Reading a nanobody interface on a YtkA-like domain

The surface this binder covers is a patch of strands and adjoining loops, where small nonpolar side chains mix with tyrosines and a few charged residues. It belongs to a YtkA-like domain-containing protein from a viral metagenome, and the sequence may be just one domain of that protein.

Target: MANSYLKGQTIKIEGRFSENGTAVDPAIVYVRTLNPANVAVDHAYGALPNDVTKVAAGHYRYDLLLDVSGTWTYRVEGAGTHVTAMEGVVTAHAPAWALW

Starting binder, a 120-residue nanobody: QVQLQESGGGLVQAGGSLRLSCAASGSGYIILFMGWYRQAPGKEREFVAGIDSQGTLYYADSVKGRFTISRDNDTVYLQMNSLKPEDTAVYYCAAHVLETRGPRRIRDYWGQGTQVTVSS

Folding the sequences together gives this model.
Amino acid sequence: MANSYLKGQTIKIEGRFSENGTAVDPAIVYVRTLNPANVAVDHAYGALPNDVTKVAAGHYRYDLLLDVSGTWTYRVEGAGTHVTAMEGVVTAHAPAWALW
Amino acid sequence: QVQLQESGGGLVQAGGSLRLSCAASGSGYIILFMGWYRQAPGKEREFVAGIDSQGTLYYADSVKGRFTISRDNDTVYLQMNSLKPEDTAVYYCAAHVLETRGPRRIRDYWGQGTQVTVSS
Repeated sequence: MANSYLKGQTIKIEGRFSENGTAVDPAIVYVRTLNPANVAVDHAYGALPNDVTKVAAGHYRYDLLLDVSGTWTYRVEGAGTHVTAMEGVVTAHAPAWALW
Repeated sequence: QVQLQESGGGLVQAGGSLRLSCAASGSGYIILFMGWYRQAPGKEREFVAGIDSQGTLYYADSVKGRFTISRDNDTVYLQMNSLKPEDTAVYYCAAHVLETRGPRRIRDYWGQGTQVTVSS
């Protein structure tokens, strides 16, 4: 996965959950995003605005709009019945025309 | 903030039934998962039963077929049938919520616990 993007791009954040090789659905699935200004937001499957989707058993997706230039971090987390997590980091660069 | 109010515990003979309830109150939250955990003396807290925001029901293997969880709005009920002495524990209600005021953040809330005692 590329780690560098342009401000204004949308990236796909995906989480896959399994137990003993079999896909499982945790009771709680959410994506935590931390933008370059240190603002953390939690996006939960099953909560409005319904921005986390279940693609298939054990497979979830969140489309993150990189609306601030800089370093973004994210965490995909299962909780409740199946506790697990993964993290990632991406960088959004200002477009060249915005430097003028 | 969410407050949880538990009720329904007590003493019962083996083979008997109890119904626990837990009402969530407060403002600025969406309940993602709500349910029950239990802790017997000298043991770790263990999951018992829960229900998520999609209506999916979850049960520990040790209670399947005997316990039934249900929800009405922000109140969760645990019907416990065919109780056994090994079900004796303090039962805790827990709610995992998405707080919607301020930054959207997931928080866990716990009740004070209610004692369930099953005599042989």

All structures and binding outcomes here come from computation, not measurement. Residues are numbered sequentially along each chain, without an antibody numbering scheme. Every substitution is in the binder, and each design is compared with the baseline, the best design so far. The first baseline is the starting nanobody, which has no reliably predicted position on the target.

Problem: If the binder carried Pro103 to Tyr in CDR3, would its predicted binding get stronger?

Solution: No, it is expected to stay about the same. A rigid proline gives way to a large aromatic side chain, but neither version settles on the target. The baseline stays.

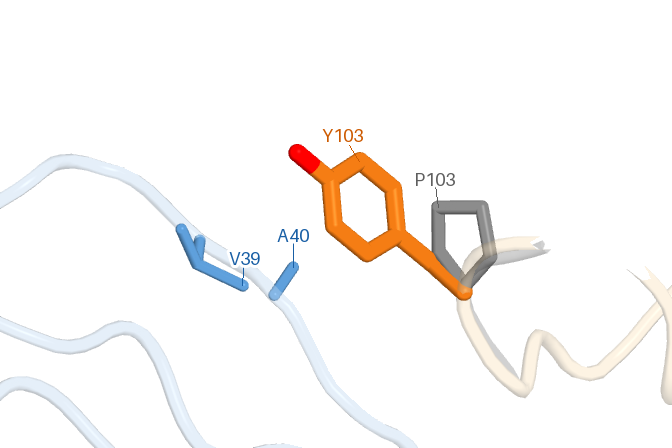
Pro103 to Tyr with target Val39 and Ala40, showing the old side chain in gray, the new one in orange and target residues in blue. In every panel, a dashed line is a polar contact in that particular model; the description keeps to bonds found in a majority of the models.

Problem: The claim is that Leu32 to Tyr in CDR1, with Asp52 to Pro in CDR2, makes a better binder. Agree or disagree?

Solution: Disagree; the prediction is about equal. Adding a ring to one loop and trading a charge for stiffness in another leaves the placement uncertain. Neither substitution is kept.

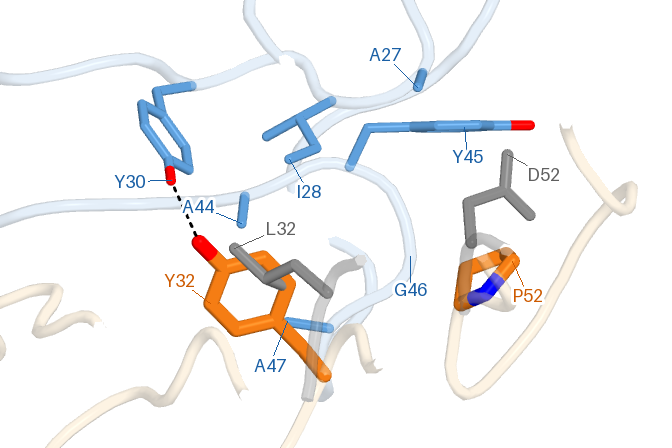
Leu32 to Tyr and Asp52 to Pro, with target residues including Ala27, Ile28 and Ala44.

Problem: Is Leu98 to Ala with Arg105 to Tyr, both in CDR3, an upgrade?

Solution: No, it is a predicted downgrade. The loop gives up nonpolar bulk at one position and a positive charge at the other. There are no trustworthy contacts to explain the decline, and the pair is dropped.

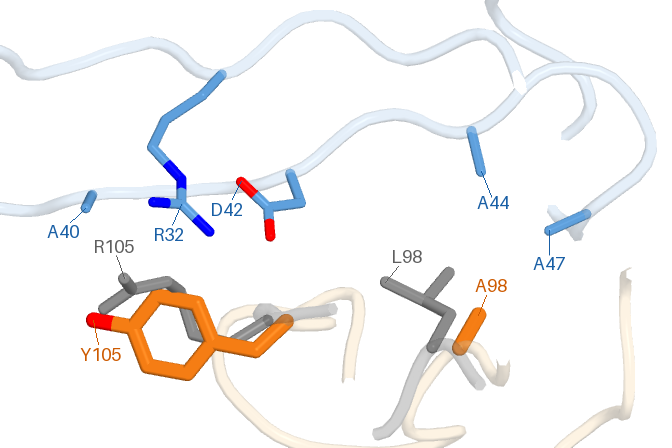
Leu98 to Ala and Arg105 to Tyr, with target residues including Arg32, Asp42 and Ala44.

Problem: Is Leu32 to Ile in CDR1, with Asp52 to Trp in CDR2, likely to hurt the interaction?

Solution: No, the modelled interaction stays about the same. Reshaping the leucine and replacing the acid with a bulky ring still yields no dependable arrangement. The baseline is unchanged.

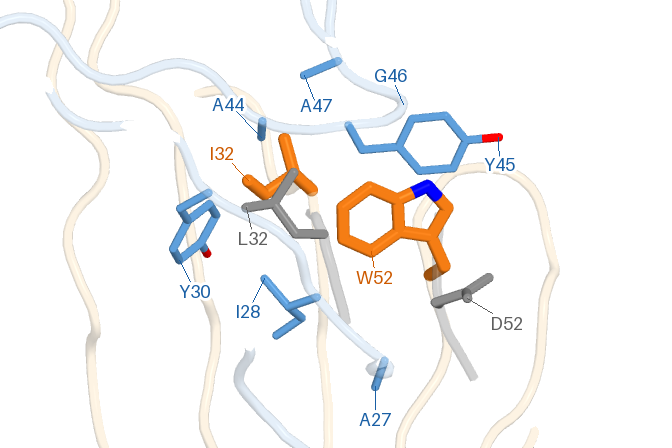
Leu32 to Ile and Asp52 to Trp, with target residues including Ala27, Ile28 and Tyr30.

Problem: With Phe33 to Ser in CDR1 and Ser53 to Gly in CDR2, does the binder hold on as well as before?

Solution: No, it is predicted to hold on less well. Both substitutions remove side-chain surface, which may leave less to bury, but neither complex is clear enough to show this. Both are discarded.

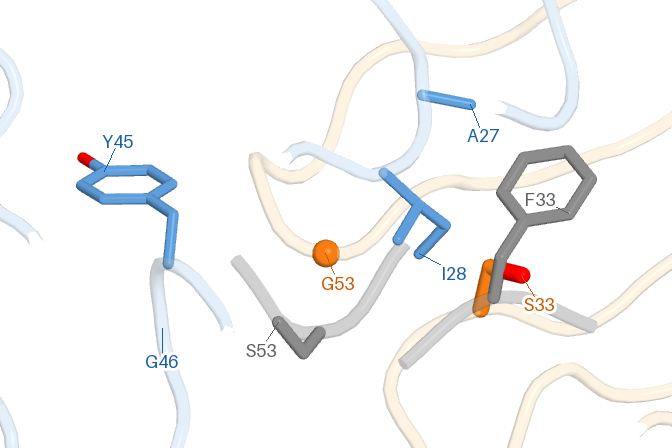
Phe33 to Ser and Ser53 to Gly, with target Ala27, Ile28, Tyr45 and Gly46.

Problem: Is the design with Gln54 to Arg in CDR2 a stronger binder?

Solution: No, it is expected to bind about as well. The longer, positively charged side chain leaves the nanobody's position unresolved, so the glutamine stays.

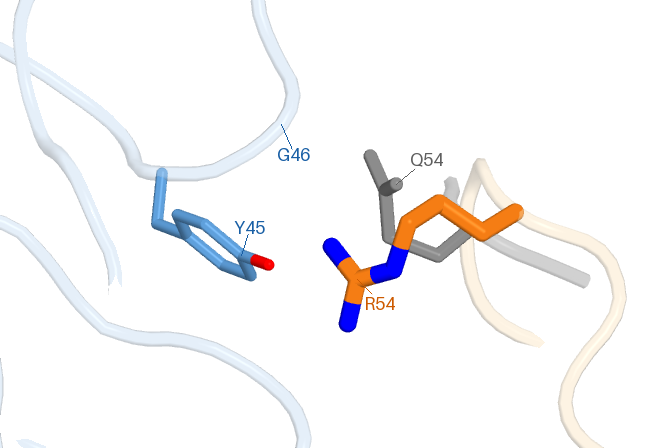
Gln54 to Arg with target Tyr45 and Gly46.

Problem: If the binder carried Ser53 to Ile in CDR2, would its predicted binding get stronger?

Solution: Yes, the prediction is much stronger. The nanobody now takes a definite position, with Ile53 resting against Gly46 and Ala47 in a target loop. These tiny residues leave room for a nonpolar side chain to come close, and isoleucine probably covers them better than a small, polar serine can. This design becomes the baseline.

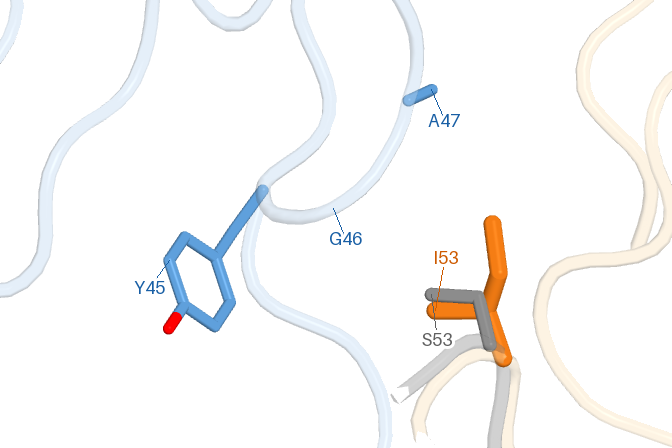
Ser53 to Ile with target Tyr45, Gly46 and Ala47.

Problem: The claim is that Tyr58 to Lys in CDR2 makes a better binder. Agree or disagree?

Solution: Disagree; it is predicted to be about equal. The tyrosine lies against target Ala27 and Thr81. Lysine keeps the threonine contact, loses the alanine and hydrogen-bonds to the backbone of target Asp25. This looks like an even trade, and tyrosine stays.

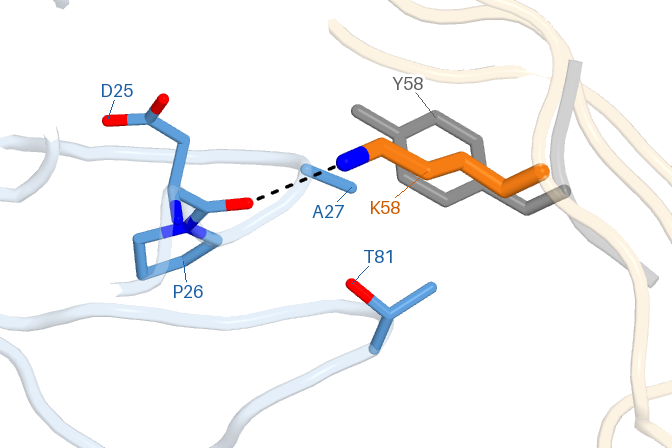
Tyr58 to Lys with target Asp25, Pro26, Ala27 and Thr81.

Problem: Is Ile106 to Val in CDR3 an upgrade?

Solution: Yes, it is a predicted upgrade. Both residues press against target Tyr30 and Asp42, and both use their backbone to hydrogen-bond to that aspartate, so the contacts do not explain the gain. Valine, one carbon smaller, may simply fit more comfortably. Val106 joins Ile53 in the baseline.

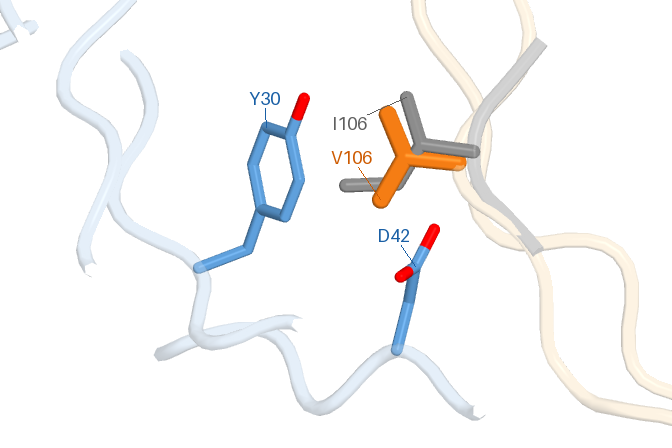
Ile106 to Val with target Tyr30 and Asp42.

Problem: Is Asp52 to Glu in CDR2, with Val106 to Ile in CDR3, likely to hurt the interaction?

Solution: Yes, the prediction is worse. Glutamate leans on target Ala27, which the shorter aspartate only grazes, while isoleucine keeps valine's contacts with target Tyr30 and Asp42. Undoing the previous gain could account for the decline, so the glutamate's own effect is unclear. The baseline stays.

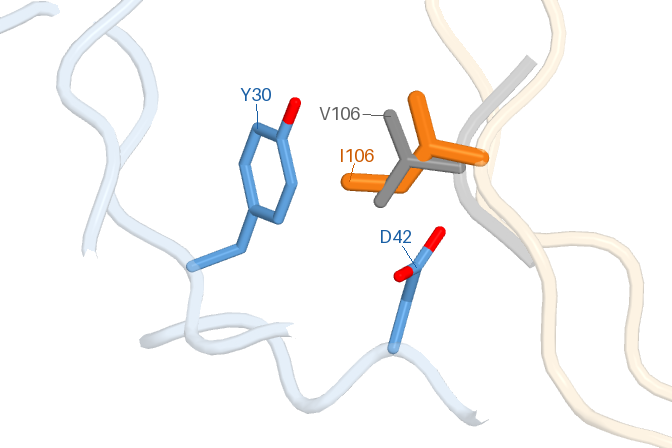
Val106 to Ile with target Tyr30 and Asp42.

Problem: With Leu98 to Gly in CDR3, does the binder hold on as well as before?

Solution: No, its predicted hold is far weaker. Leucine rests against target Asp42, whereas glycine makes no lasting contact. Binder Leu32 also loses target Ile28, although binder Arg104 picks up target Val41 and Pro49. Removing the side chain probably leaves a gap and loosens the loop, disturbing the packing nearby. Leucine is retained.

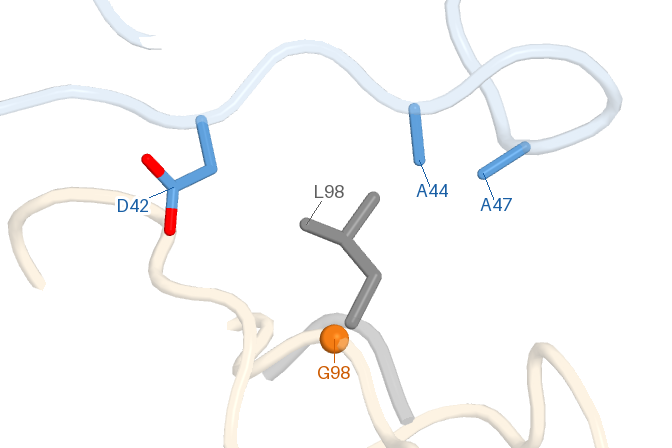
Leu98 to Gly with target Asp42, Ala44 and Ala47.

Problem: Is the design with Arg104 to Phe and Val106 to Asn, both in CDR3, a stronger binder?

Solution: No, it is predicted to be much weaker, and its placement becomes uncertain. In the baseline, both positions hydrogen-bond to target Asp42 through their backbones, and the valine also meets target Tyr30. Polar asparagine may suit that spot poorly, but phenylalanine could be responsible too. The pair is dropped.

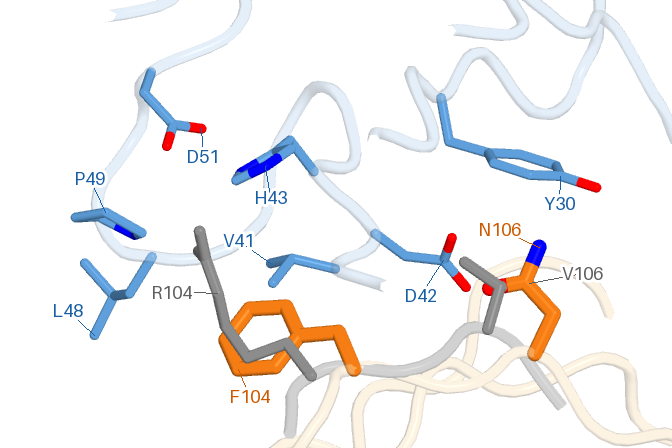
Arg104 to Phe and Val106 to Asn, with target residues including Tyr30, Val41 and Asp42.

Problem: If the binder carried Val106 to Pro in CDR3, would its predicted binding get stronger?

Solution: No, it is expected to weaken sharply. The complex is no longer well defined. Proline lacks a backbone NH and restricts the chain's shape, and either feature could upset the hydrogen bond to target Asp42 and the packing on target Tyr30. Valine stays.

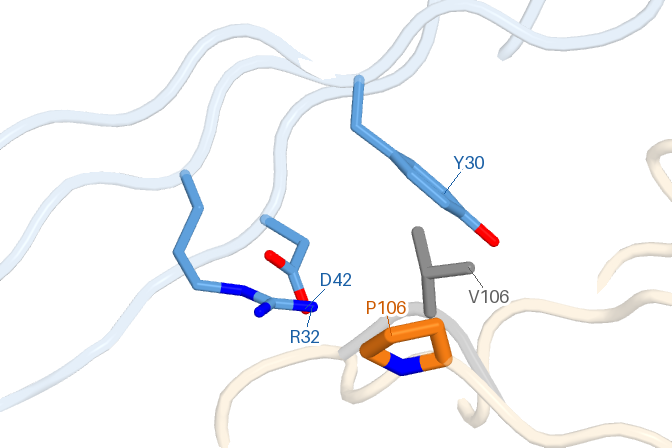
Val106 to Pro with target Tyr30, Arg32 and Asp42.

Problem: The claim is that Arg104 to Pro in CDR3 makes a better binder. Agree or disagree?

Solution: Disagree; the prediction is about equal. Proline preserves the hydrogen bond to the backbone of target Asp42 and adds a contact with target Val41. That bond presumably uses the binder's carbonyl oxygen, which proline still has, so the same residue can be tolerated here and costly two positions away. Arginine remains in the baseline.

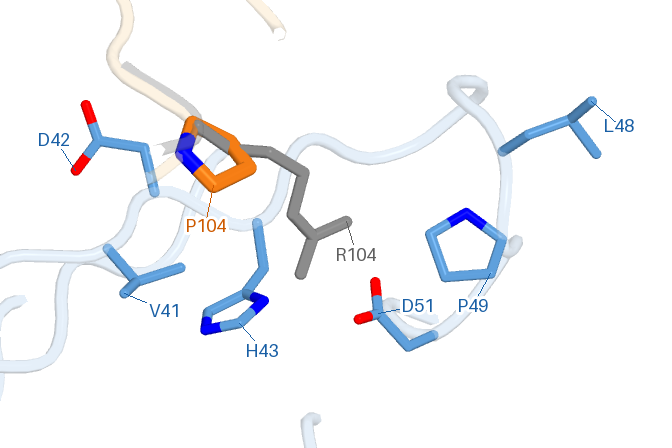
Arg104 to Pro with target residues including Val41, Asp42 and Leu48.

Problem: Is Asp52 to Asn in CDR2, with Pro103 to Tyr in CDR3, an upgrade?

Solution: Yes, it is a predicted upgrade. Where aspartate only brushes target Ala27, asparagine hydrogen-bonds to its backbone, plausibly because an amide can donate a hydrogen bond and a charged carboxylate cannot. Proline scarcely reaches target Ala40, while tyrosine settles against target Val39. The tyrosine made no difference alone, but that was in a binder with no settled position, so the credit cannot be divided. Both substitutions enter the baseline.

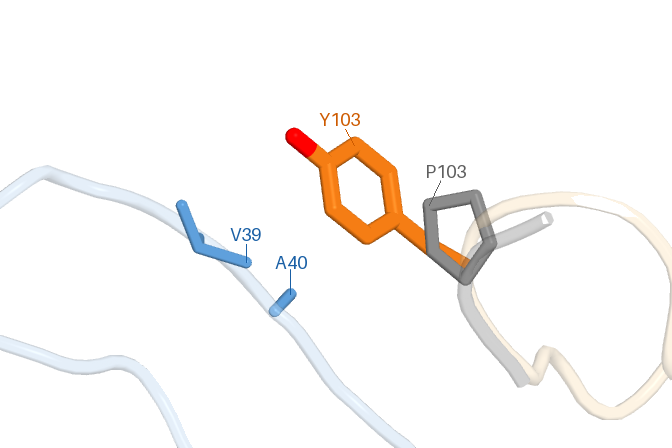
Pro103 to Tyr with target Val39 and Ala40.

Problem: Is Arg105 to Lys in CDR3 likely to hurt the interaction?

Solution: No, the modelled interaction stays about the same. Arginine forms a salt bridge with target Asp42 but also sits near the positive charge of target Arg32. Lysine gives up both, only skimming the aspartate, and binder Tyr103 gains a contact with target Val41. The lost attraction and the relieved repulsion may roughly cancel. Arginine stays.

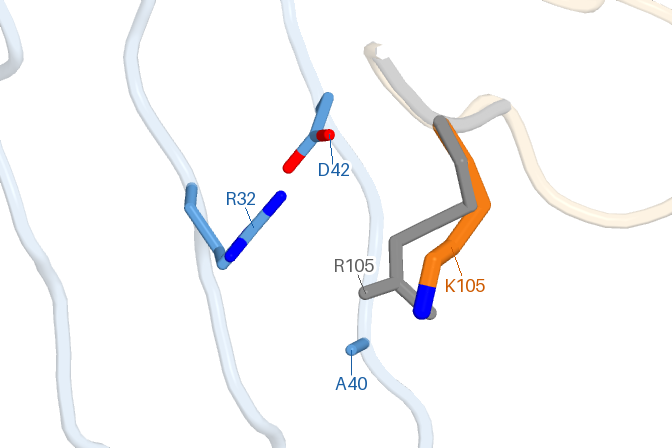
Arg105 to Lys with target Arg32, Ala40 and Asp42.

Problem: With Tyr58 to Ile in CDR2, does the binder hold on as well as before?

Solution: Yes, about as well, by prediction. Isoleucine keeps the contact with target Ala27 and loses target Thr81, the reverse of lysine. Neither contact seems essential by itself, and the baseline keeps its tyrosine.

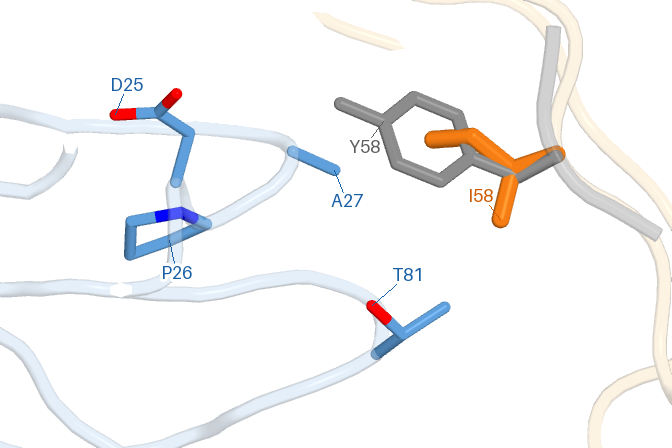
Tyr58 to Ile with target Asp25, Pro26, Ala27 and Thr81.

Problem: Is the design with Ile53 to Tyr in CDR2 and Val106 to Asp in CDR3 a stronger binder?

Solution: No, it is predicted to be far weaker, with no reliable placement. Tyrosine may be too large where isoleucine meets target Gly46 and Ala47. Aspartate would put a negative charge beside target Asp42, where valine offers nonpolar packing. Either could cause the loss, and neither is kept.

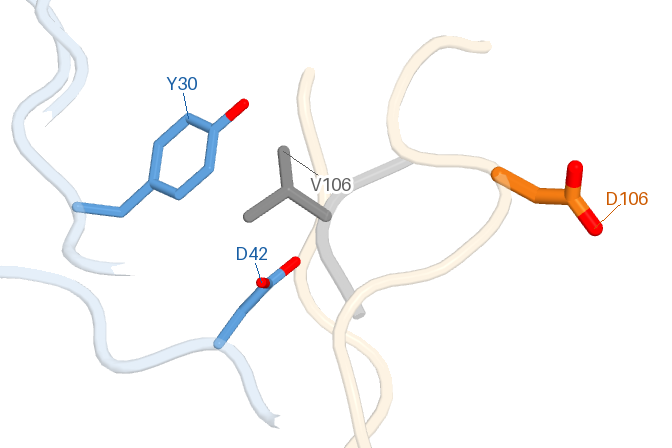
Val106 to Asp with target Tyr30 and Asp42, the variant laid onto the earlier design's pose.

Problem: If the binder carried Phe33 to Ile in CDR1 and Leu98 to Phe in CDR3, would its predicted binding get stronger?

Solution: No, it is expected to weaken greatly. Position 33 keeps target Ile28 but loses Ala27, while position 98 spreads from target Asp42 onto Ala44 and Ala47. Binder Phe47 loses target Thr81, and binder Arg104 gains target Val41 but loses a hydrogen bond to the backbone of target Leu48. These scattered changes suggest a shifted interface, though neither substitution can be singled out. The baseline stays.

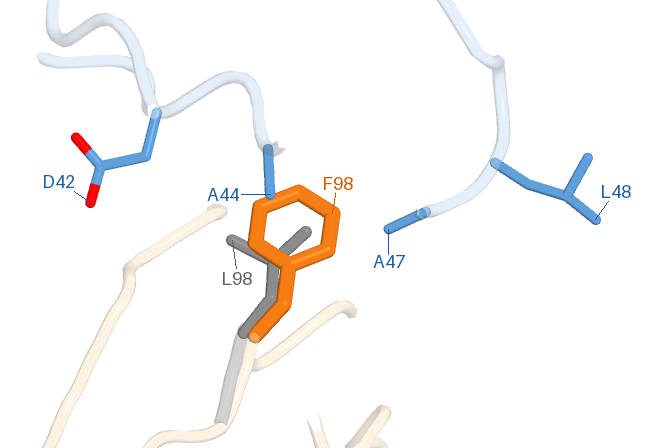
Leu98 to Phe with target Asp42, Ala44, Ala47 and Leu48.

The best design overall carries Asp52 to Asn, Ser53 to Ile, Pro103 to Tyr and Ile106 to Val. It is predicted to bind far better than the start, with moderate confidence in the modelled interface.

Final binder: QVQLQESGGGLVQAGGSLRLSCAASGSGYIILFMGWYRQAPGKEREFVAGINIQGTLYYADSVKGRFTISRDNDTVYLQMNSLKPEDTAVYYCAAHVLETRGYRRVRDYWGQGTQVTVSS

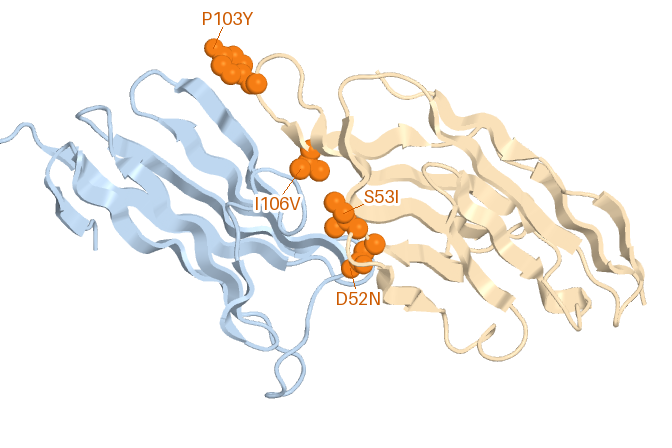
The whole final complex, with the target in pale blue, the binder in pale orange and the side chains that differ from the start as orange spheres.

On this target, the predictions favor nonpolar side chains of the right size, supported by backbone hydrogen bonds. The clearest case is binder Ile53 over target Gly46 and Ala47. In CDR3, they favor a small branched residue at 106 against target Tyr30 and Asp42, leucine at 98, and a backbone that can bond to that aspartate from 104 and 106. Asn52 and Tyr103 are favored as a pair, reaching target Ala27 and Val39.

The rest of the modelled interface includes binder Leu32, Phe33 and His96 around target Ile28, binder Ile30 on target Ala47, binder Gln54 on target Tyr45 and framework Phe47 on target Thr81. There is some freedom at binder position 58, which accepts lysine or isoleucine, at 104, which accepts proline, and at 105, which accepts lysine.

The predictions most clearly disfavor glycine at binder position 98 and proline at 106. They also argue against asparagine or aspartate at 106, tyrosine at 53, phenylalanine at 98 or 104, and shrinking Phe33, although each of those appears only alongside another substitution.